# Mutations in a nanobody against a Bacillota NUDIX hydrolase

The target was a NUDIX hydrolase from Bacillota: MDFYEKTEKESIIYQGKIIKVKELDIKLPNGLMGKREIVEHPGAVAILTTTKDGKIVLIKQFRKACEEILWEIPAGKLEKGEAPLDCAKRELKEETGYTARNWALLGKFYTSPGFCNELIYIYLASNLIAGEAILDEDENLEQYLLDSSQIDNLIENGHIKDMKTITALLFFKQLQSKDKGD

The starting nanobody, numbered sequentially along its chain: QVQLVESGGGLVQAGGSLRLSCAASGANFRRLAVTWFRQAPGKEREFVAAVSAFVDETTYLPSVKGRFTISRDNAKNTVYLQMSSLKPEDTAVYYCGGMRIFVSEEPEDYDYWGQGTQVTVSS

Backbone model:
Amino acid sequence: MDFYEKTEKESIIYQGKIIKVKELDIKLPNGLMGKREIVEHPGAVAILTTTKDGKIVLIKQFRKACEEILWEIPAGKLEKGEAPLDCAKRELKEETGYTARNWALLGKFYTSPGFCNELIYIYLASNLIAGEAILDEDENLEQYLLDSSQIDNLIENGHIKDMKTITALLFFKQLQSKDKGD
Amino acid sequence: QVQLVESGGGLVQAGGSLRLSCAASGANFRRLAVTWFRQAPGKEREFVAAVSAFVDETTYLPSVKGRFTISRDNAKNTVYLQMSSLKPEDTAVYYCGGMRIFVSEEPEDYDYWGQGTQVTVSS
């Protein structure tokens, strides 16, 4: 069965600095007409960063959309023409001051595919060199180094509410367990 | 135990092409990042190209970008370096380095090394 939805008409509802909101008229595979509300997003990176002694870098920041302070791994939006890895290095340095020598891309993930095409590249980073963070004028965040028991506690008590962060943490734990066991 | 074996080196005229192979054994290849380095006489081992272990993300030394292509074949446990438009300054012993999960541009970060394959580009 073909699941493709053909776009018949596109209307731009809002054009912002970061996002574009569109309404699409679409034709379903069965010939019925429908509408889709779509948010276009430039994409982002997120970085799960580990220290030599096995600690993980998290930040806390206020997220206006949720009206909450969230625990997150460092993250930022892609700039026009910027390769994801370059973005990840830049954002890690800007938000935490760390420069990492070792990198791995875990994968690319849609965050809200029901209405938004934001694609997040999730990286691991290690072998760190400390430095000074360089925050934008409108960025307020606090950096934390957490050991595995502190991370487990945050997960078990439901304190990690950010999906890219919980995805990275659980993926990383999966990688560690498979290497230790057969 | 992890073993890396390079092959495909040789003598080639400037402007020619070569394909290097790095075959890996004794490791979980899907968790092994394999990166190409090279060492010219009297010089330090330098990063050439890397490919991620999980997804096909590639990184290149600027002087080889557009001429060299790194690729990964998980079915054959092999990483390739396709070299084209070769220049005399590409003459070196080419090594593949292996590290679990991560890629680095620094040779000292790698745990496993092959014995190398000589590439010689004549004028």

All structures and binding outcomes here came from prediction rather than measurement.

## F54L, V55A and R100I

With F54L, V55A and R100I in place, the target was predicted to be engaged better than by the starting design. In CDR2, Phe54 had packed against target Leu106 and Leu175, whereas Leu54 only grazed these and Leu105. Ala55 kept valine's contact with target Leu105. In CDR3, Ile100 gave up arginine's salt bridge to target Asp179 and hydrogen bond to the Leu175 backbone. These contacts did not explain the gain, and the mutations were carried forward together as the baseline.

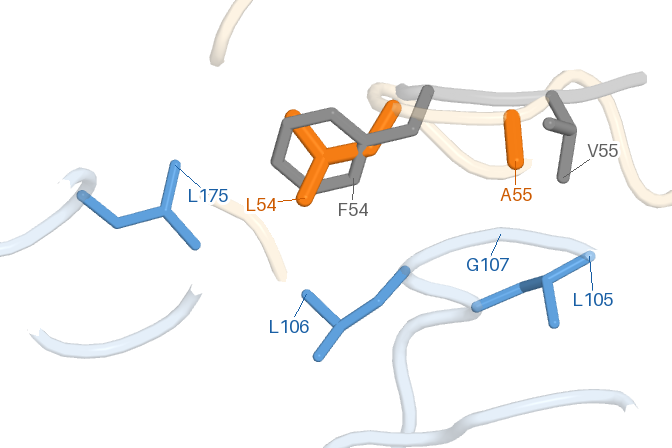
F54L and V55A near target Leu105, Leu106 and Leu175, with old side chains gray, new ones orange and target residues blue. Each close-up shows one of several predicted models, with close polar atoms joined by dashes; a bond that most other predictions lack is treated as absent in the text.

## R31Q, L54I and A55Y

R31Q, L54I and A55Y together made predicted binding weaker. In the baseline, Arg31 of CDR1 formed a salt bridge with target Asp179 and a hydrogen bond to the Leu175 backbone; Gln31 made neither. Ile54 packed against target Leu175, and Tyr55 spread along the strand from Leu105 to Gly107. The lost polar bonds may have outweighed the added packing, but no single mutation could be blamed.

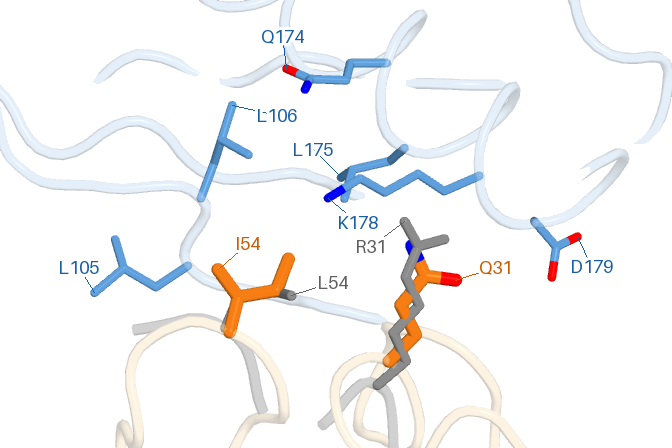
R31Q and L54I near target Leu105, Leu106, Leu175, Lys178 and Asp179.

## L54F

Relative to the baseline, L54F weakened the modelled association. The restored phenylalanine packed against target Leu106 and Leu175, which leucine had only brushed. More contact was therefore not necessarily better, perhaps because a rigid ring fitted less comfortably between the target's strand and helix.

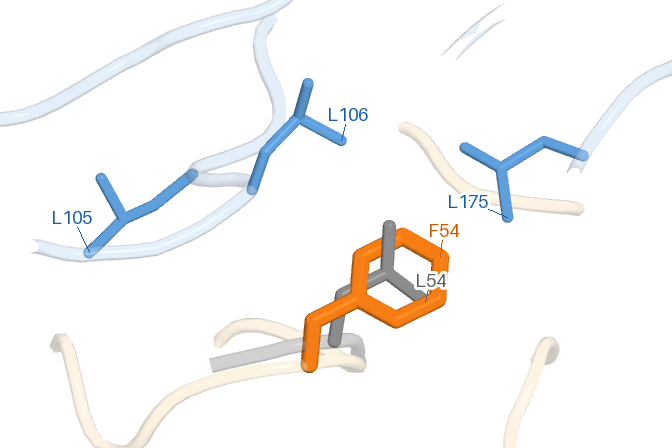
L54F beside target Leu105, Leu106 and Leu175.

## E57Y

Given E57Y, predicted binding dropped sharply. Glu57 in CDR2 had rested against target Leu105 and Tyr123 and hydrogen-bonded to the latter. The variant could not be placed on the target with confidence, so its contacts were unknown. Losing the carboxylate, adding a bulky ring, or both could have been responsible.

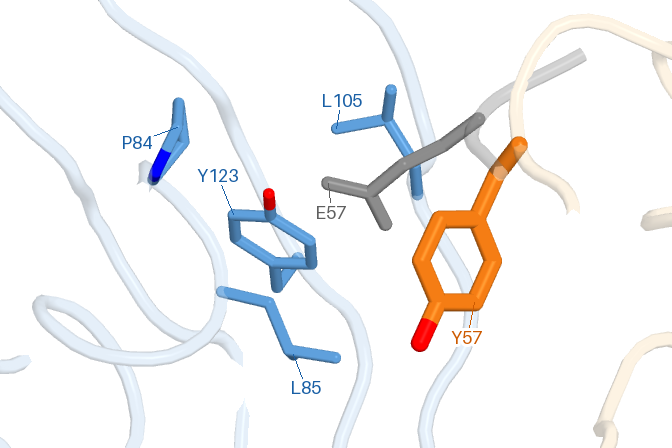
E57Y near target Pro84, Leu85, Leu105 and Tyr123.

## F102P, V103P and S104P

The computed change in binding for F102P, V103P and S104P was a large decrease. In CDR3, Phe102 had packed across target Asn102 to Ala104 and Leu124 to Ser126. Val103 had made a backbone-to-backbone hydrogen bond with target Trp103, and Ser104 had bonded to the Arg101 backbone. No reliable complex emerged for the variant. Proline lacks a backbone NH and restricts the chain, so three in a row probably disrupted pairing with the target strand, besides removing the aromatic ring.

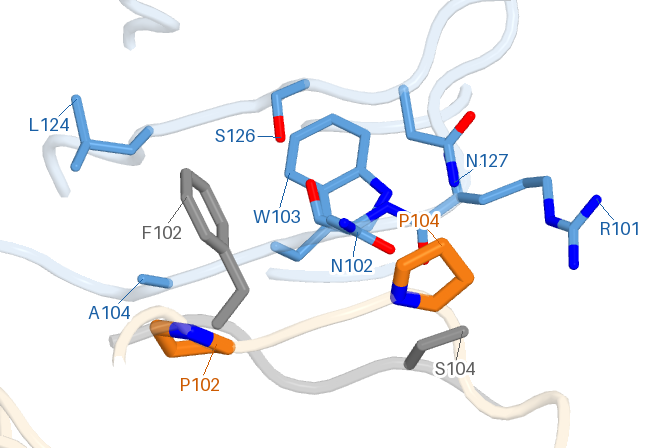
F102P and S104P, with the variant laid onto the earlier design's pose, near target Arg101, Asn102, Trp103 and Leu124.

## L54Q

With L54Q, the target was predicted to be engaged far less well than by the baseline. Like leucine, glutamine only skimmed target Leu105, Leu106 and Leu175, while binder Asp109 lost its hydrogen bond to target Asn127. A polar amide among leucines may have shed water without finding a bonding partner.

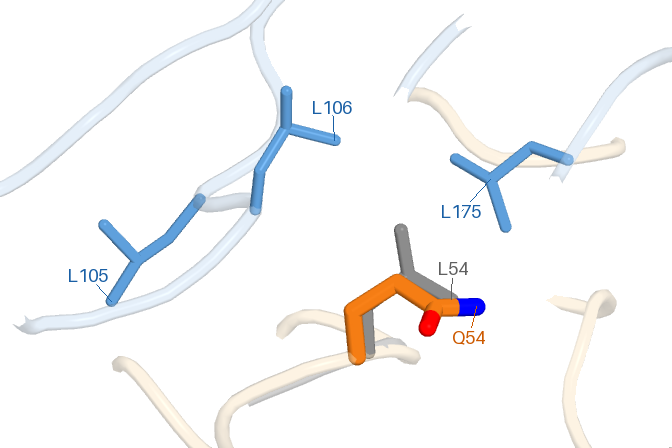
L54Q beside target Leu105, Leu106 and Leu175.

## V103W

V103W made predicted binding stronger and entered the baseline. Valine's contact had been its backbone hydrogen bond with target Trp103. The binder's new tryptophan kept it, added another to that residue's backbone, and packed against target Leu85 and Trp103. Binder Leu54 also settled against target Leu175. The large indole apparently reached hydrophobic surface that valine had left unused.

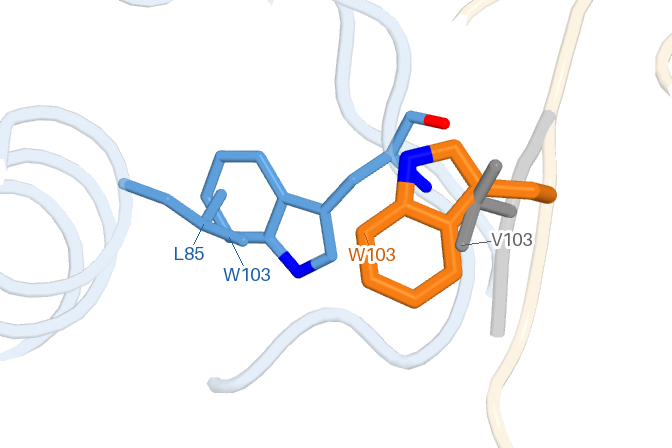
V103W beside target Leu85 and Trp103.

## L54R

Relative to the baseline, L54R greatly weakened the modelled association. Leucine's packing against target Leu175 disappeared, and arginine made only glancing contact with Leu106 and Gly107. As with glutamine, a polar side chain seemed ill suited to this hydrophobic patch.

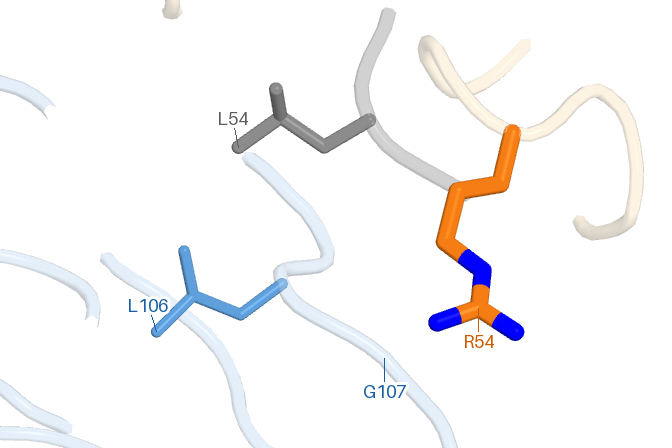
L54R near target Leu106 and Gly107, with the old binder laid onto the new pose.

## A55T

Given A55T, predicted binding dropped. Both alanine and threonine packed against target Leu105, so the contacts offered no explanation. Threonine's branching or hydroxyl may have been awkward so close to the strand.

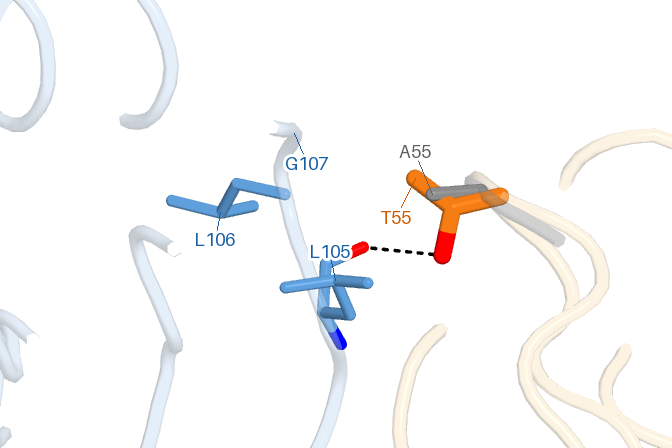
A55T beside target Leu105, Leu106 and Gly107.

## S52M

The computed change in binding for S52M was a steep decrease. Ser52 in CDR2 had hydrogen-bonded to the backbone of target Leu105, whereas methionine merely packed against that residue. The site probably needed a small hydroxyl that could reach the strand's backbone, a role that a long nonpolar side chain could not fill.

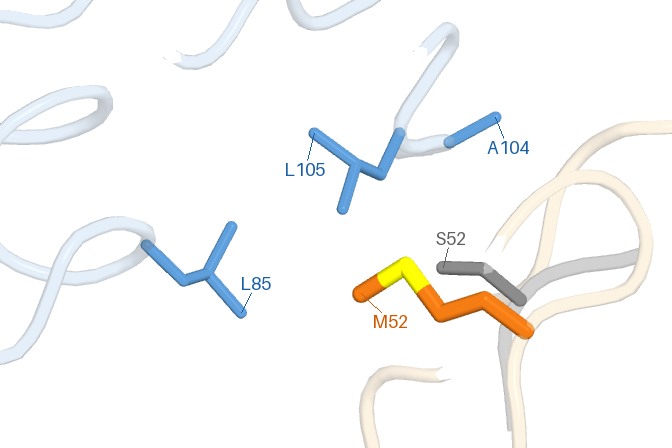
S52M near target Leu85, Ala104 and Leu105.

## R31H

With R31H, the target was predicted to be engaged about as well as by the baseline, which kept arginine. Histidine still packed against target Leu175 and Lys178. It lost the bond to the Leu175 backbone and replaced the Asp179 salt bridge with a hydrogen bond. That bond, perhaps with relief from having a positive charge beside Lys178, seemed to compensate.

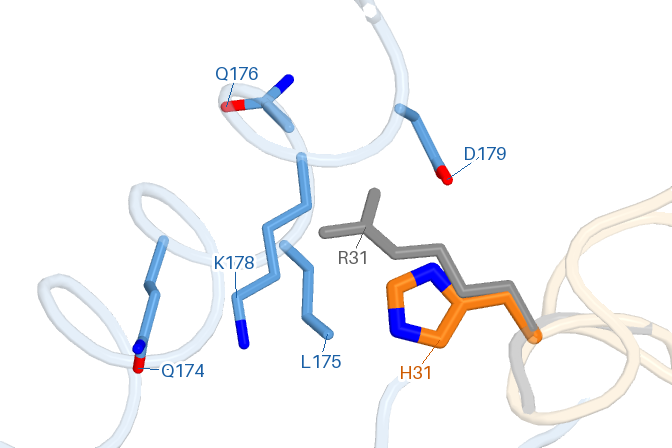
R31H near target Leu175, Lys178 and Asp179.

## F102Y

F102Y made predicted binding stronger and was carried forward. Tyrosine covered the same target residues as phenylalanine: Asn102, Trp103, Leu124, Ala125 and Ser126. Meanwhile, binder Ser104 and Asp109 lost their hydrogen bonds to the target's Arg101 backbone and Asn127, respectively. The hydroxyl may have suited this partly polar surface, but no new bond accounted for the gain.

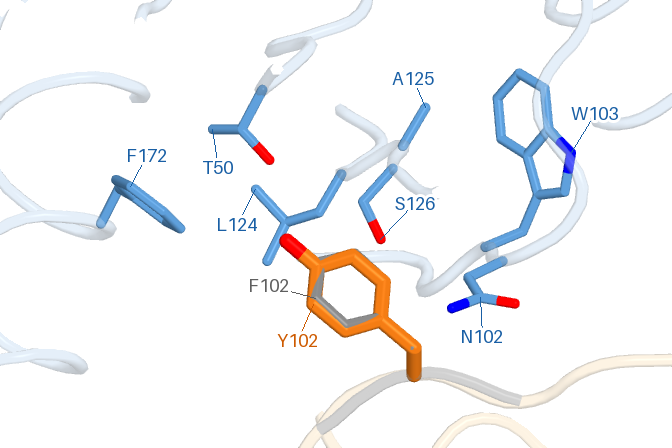
F102Y among target Asn102, Trp103, Leu124, Ala125 and Ser126.

## R31S, S52I and L54Y

Relative to the baseline, R31S, S52I and L54Y greatly weakened the modelled association. Ser31 lost arginine's hold on target Leu175 and Asp179. Ile52 traded the hydrogen bond to the target Leu105 backbone for packing, and Tyr54 lost leucine's contacts with Leu106 and Leu175. Binder Met99 gained contact with target Asn102. The result echoed earlier changes at positions 52 and 54, although the individual effects could not be separated.

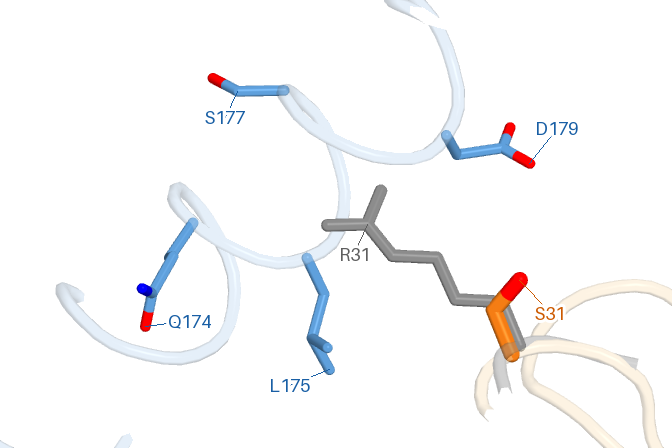
R31S near target Gln174, Leu175, Ser177 and Asp179.

## R31W

Given R31W, predicted binding dropped. Tryptophan packed against target Leu175 and Lys178 but made neither of arginine's polar bonds. Binder Met99, Ser104 and Asp109 gained contacts elsewhere without offsetting the loss. Taken with histidine's result, this suggested that a polar link to target Asp179 mattered more than bulk.

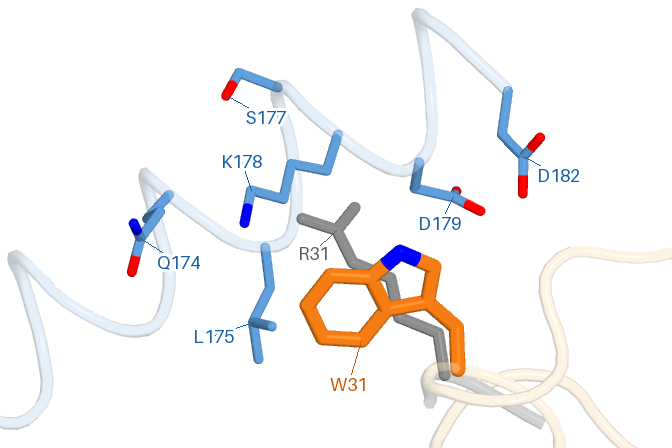
R31W near target Leu175, Lys178 and Asp179.

## Y102N

The computed change in binding for Y102N was a large decrease. The binder's asparagine hydrogen-bonded to target Ser126 and the target Asn102 backbone, but lost tyrosine's packing against Ala125 and Ser126. Binder Ser104 and Asp109 also bonded to target Asn102, while Leu54 lost contact with target Leu106. Extra hydrogen bonds apparently could not replace a broad ring.

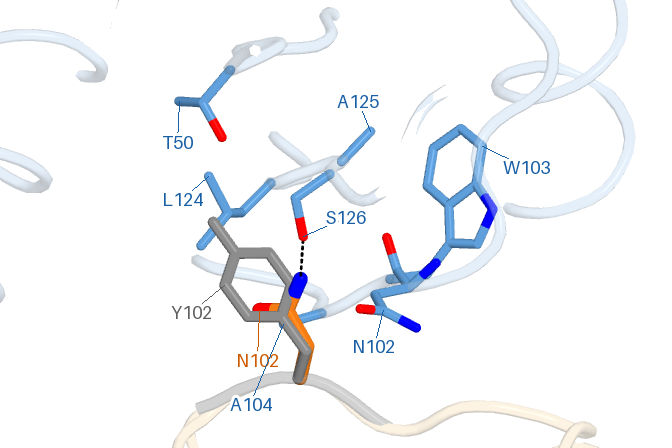
Y102N among target Asn102, Trp103, Leu124, Ala125 and Ser126.

## Y102L

With Y102L, the target was predicted to be engaged less well than by the baseline. Leucine kept the packing against target Asn102, Trp103 and Leu124 but no longer covered Ala125 and Ser126; binder Asp109 gained a hydrogen bond to target Asn102. The penalty was milder than with asparagine, suggesting that hydrophobicity helped but an aromatic ring's reach was also needed.

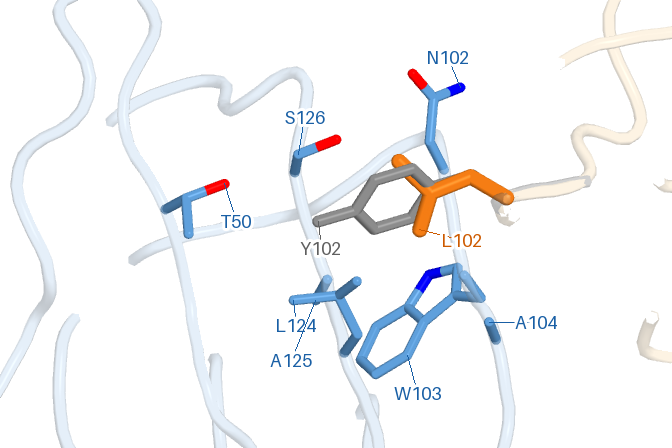
Y102L among target Asn102, Trp103, Leu124, Ala125 and Ser126.

## T59P

T59P made predicted binding weaker. Thr59 in CDR2 had only brushed target Leu85, and proline made no lasting contact. Binder Ser52 lost its hydrogen bond to the target Leu105 backbone, although Ser104 and Asp109 regained theirs to Arg101 and Asn127. Proline may have acted indirectly by distorting CDR2.

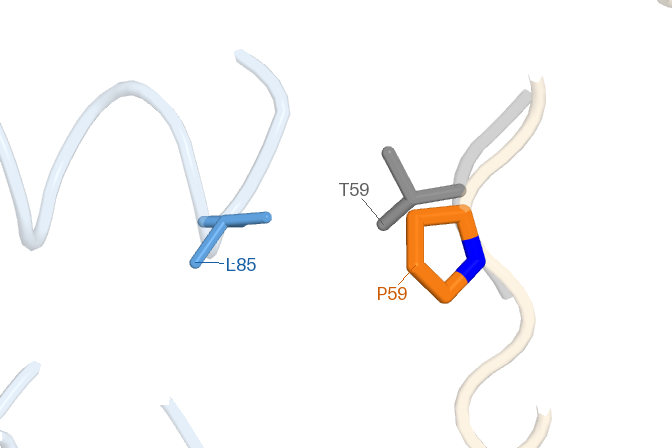
T59P near target Leu85.

## What the target wants from a binder

The best design carried F54L, V55A, R100I, F102Y and V103W. It had a confidently modelled interface and was predicted to bind far better than the starting nanobody.

Its sequence was: QVQLVESGGGLVQAGGSLRLSCAASGANFRRLAVTWFRQAPGKEREFVAAVSALADETTYLPSVKGRFTISRDNAKNTVYLQMSSLKPEDTAVYYCGGMIIYWSEEPEDYDYWGQGTQVTVSS

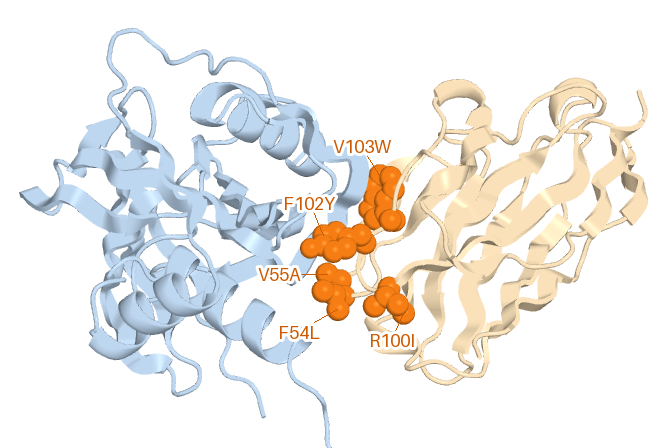
The final complex, with the target pale blue, the binder pale orange and side chains that differ from the start shown as orange spheres.

In CDR3, the predictions favored large aromatics: Tyr102 across the target strands bearing Asn102 and Leu124 to Ser126, and binder Trp103 against target Leu85 and Trp103, with its backbone pairing intact. Binder Glu108 and Asp109 formed salt bridges with target Arg101, and Glu106 packed against it, though none was varied.

In CDR2, they favored a closer fit: Ser52's hydroxyl for the target Leu105 backbone, Leu54 against target Leu106 and Leu175, a small Ala55, and Glu57 bonded to target Tyr123. In CDR1, position 31 did best with arginine or histidine, each able to bond to target Asp179.

The predictions disfavored smaller, nonaromatic residues at 102, polar or aromatic ones at 54, bulky nonpolar ones at 52, threonine at 55, tyrosine at 57 and tryptophan at 31. They also argued against proline at 59 or a run of prolines at 102 to 104, where the binder's backbone shape probably helped it meet the target strand.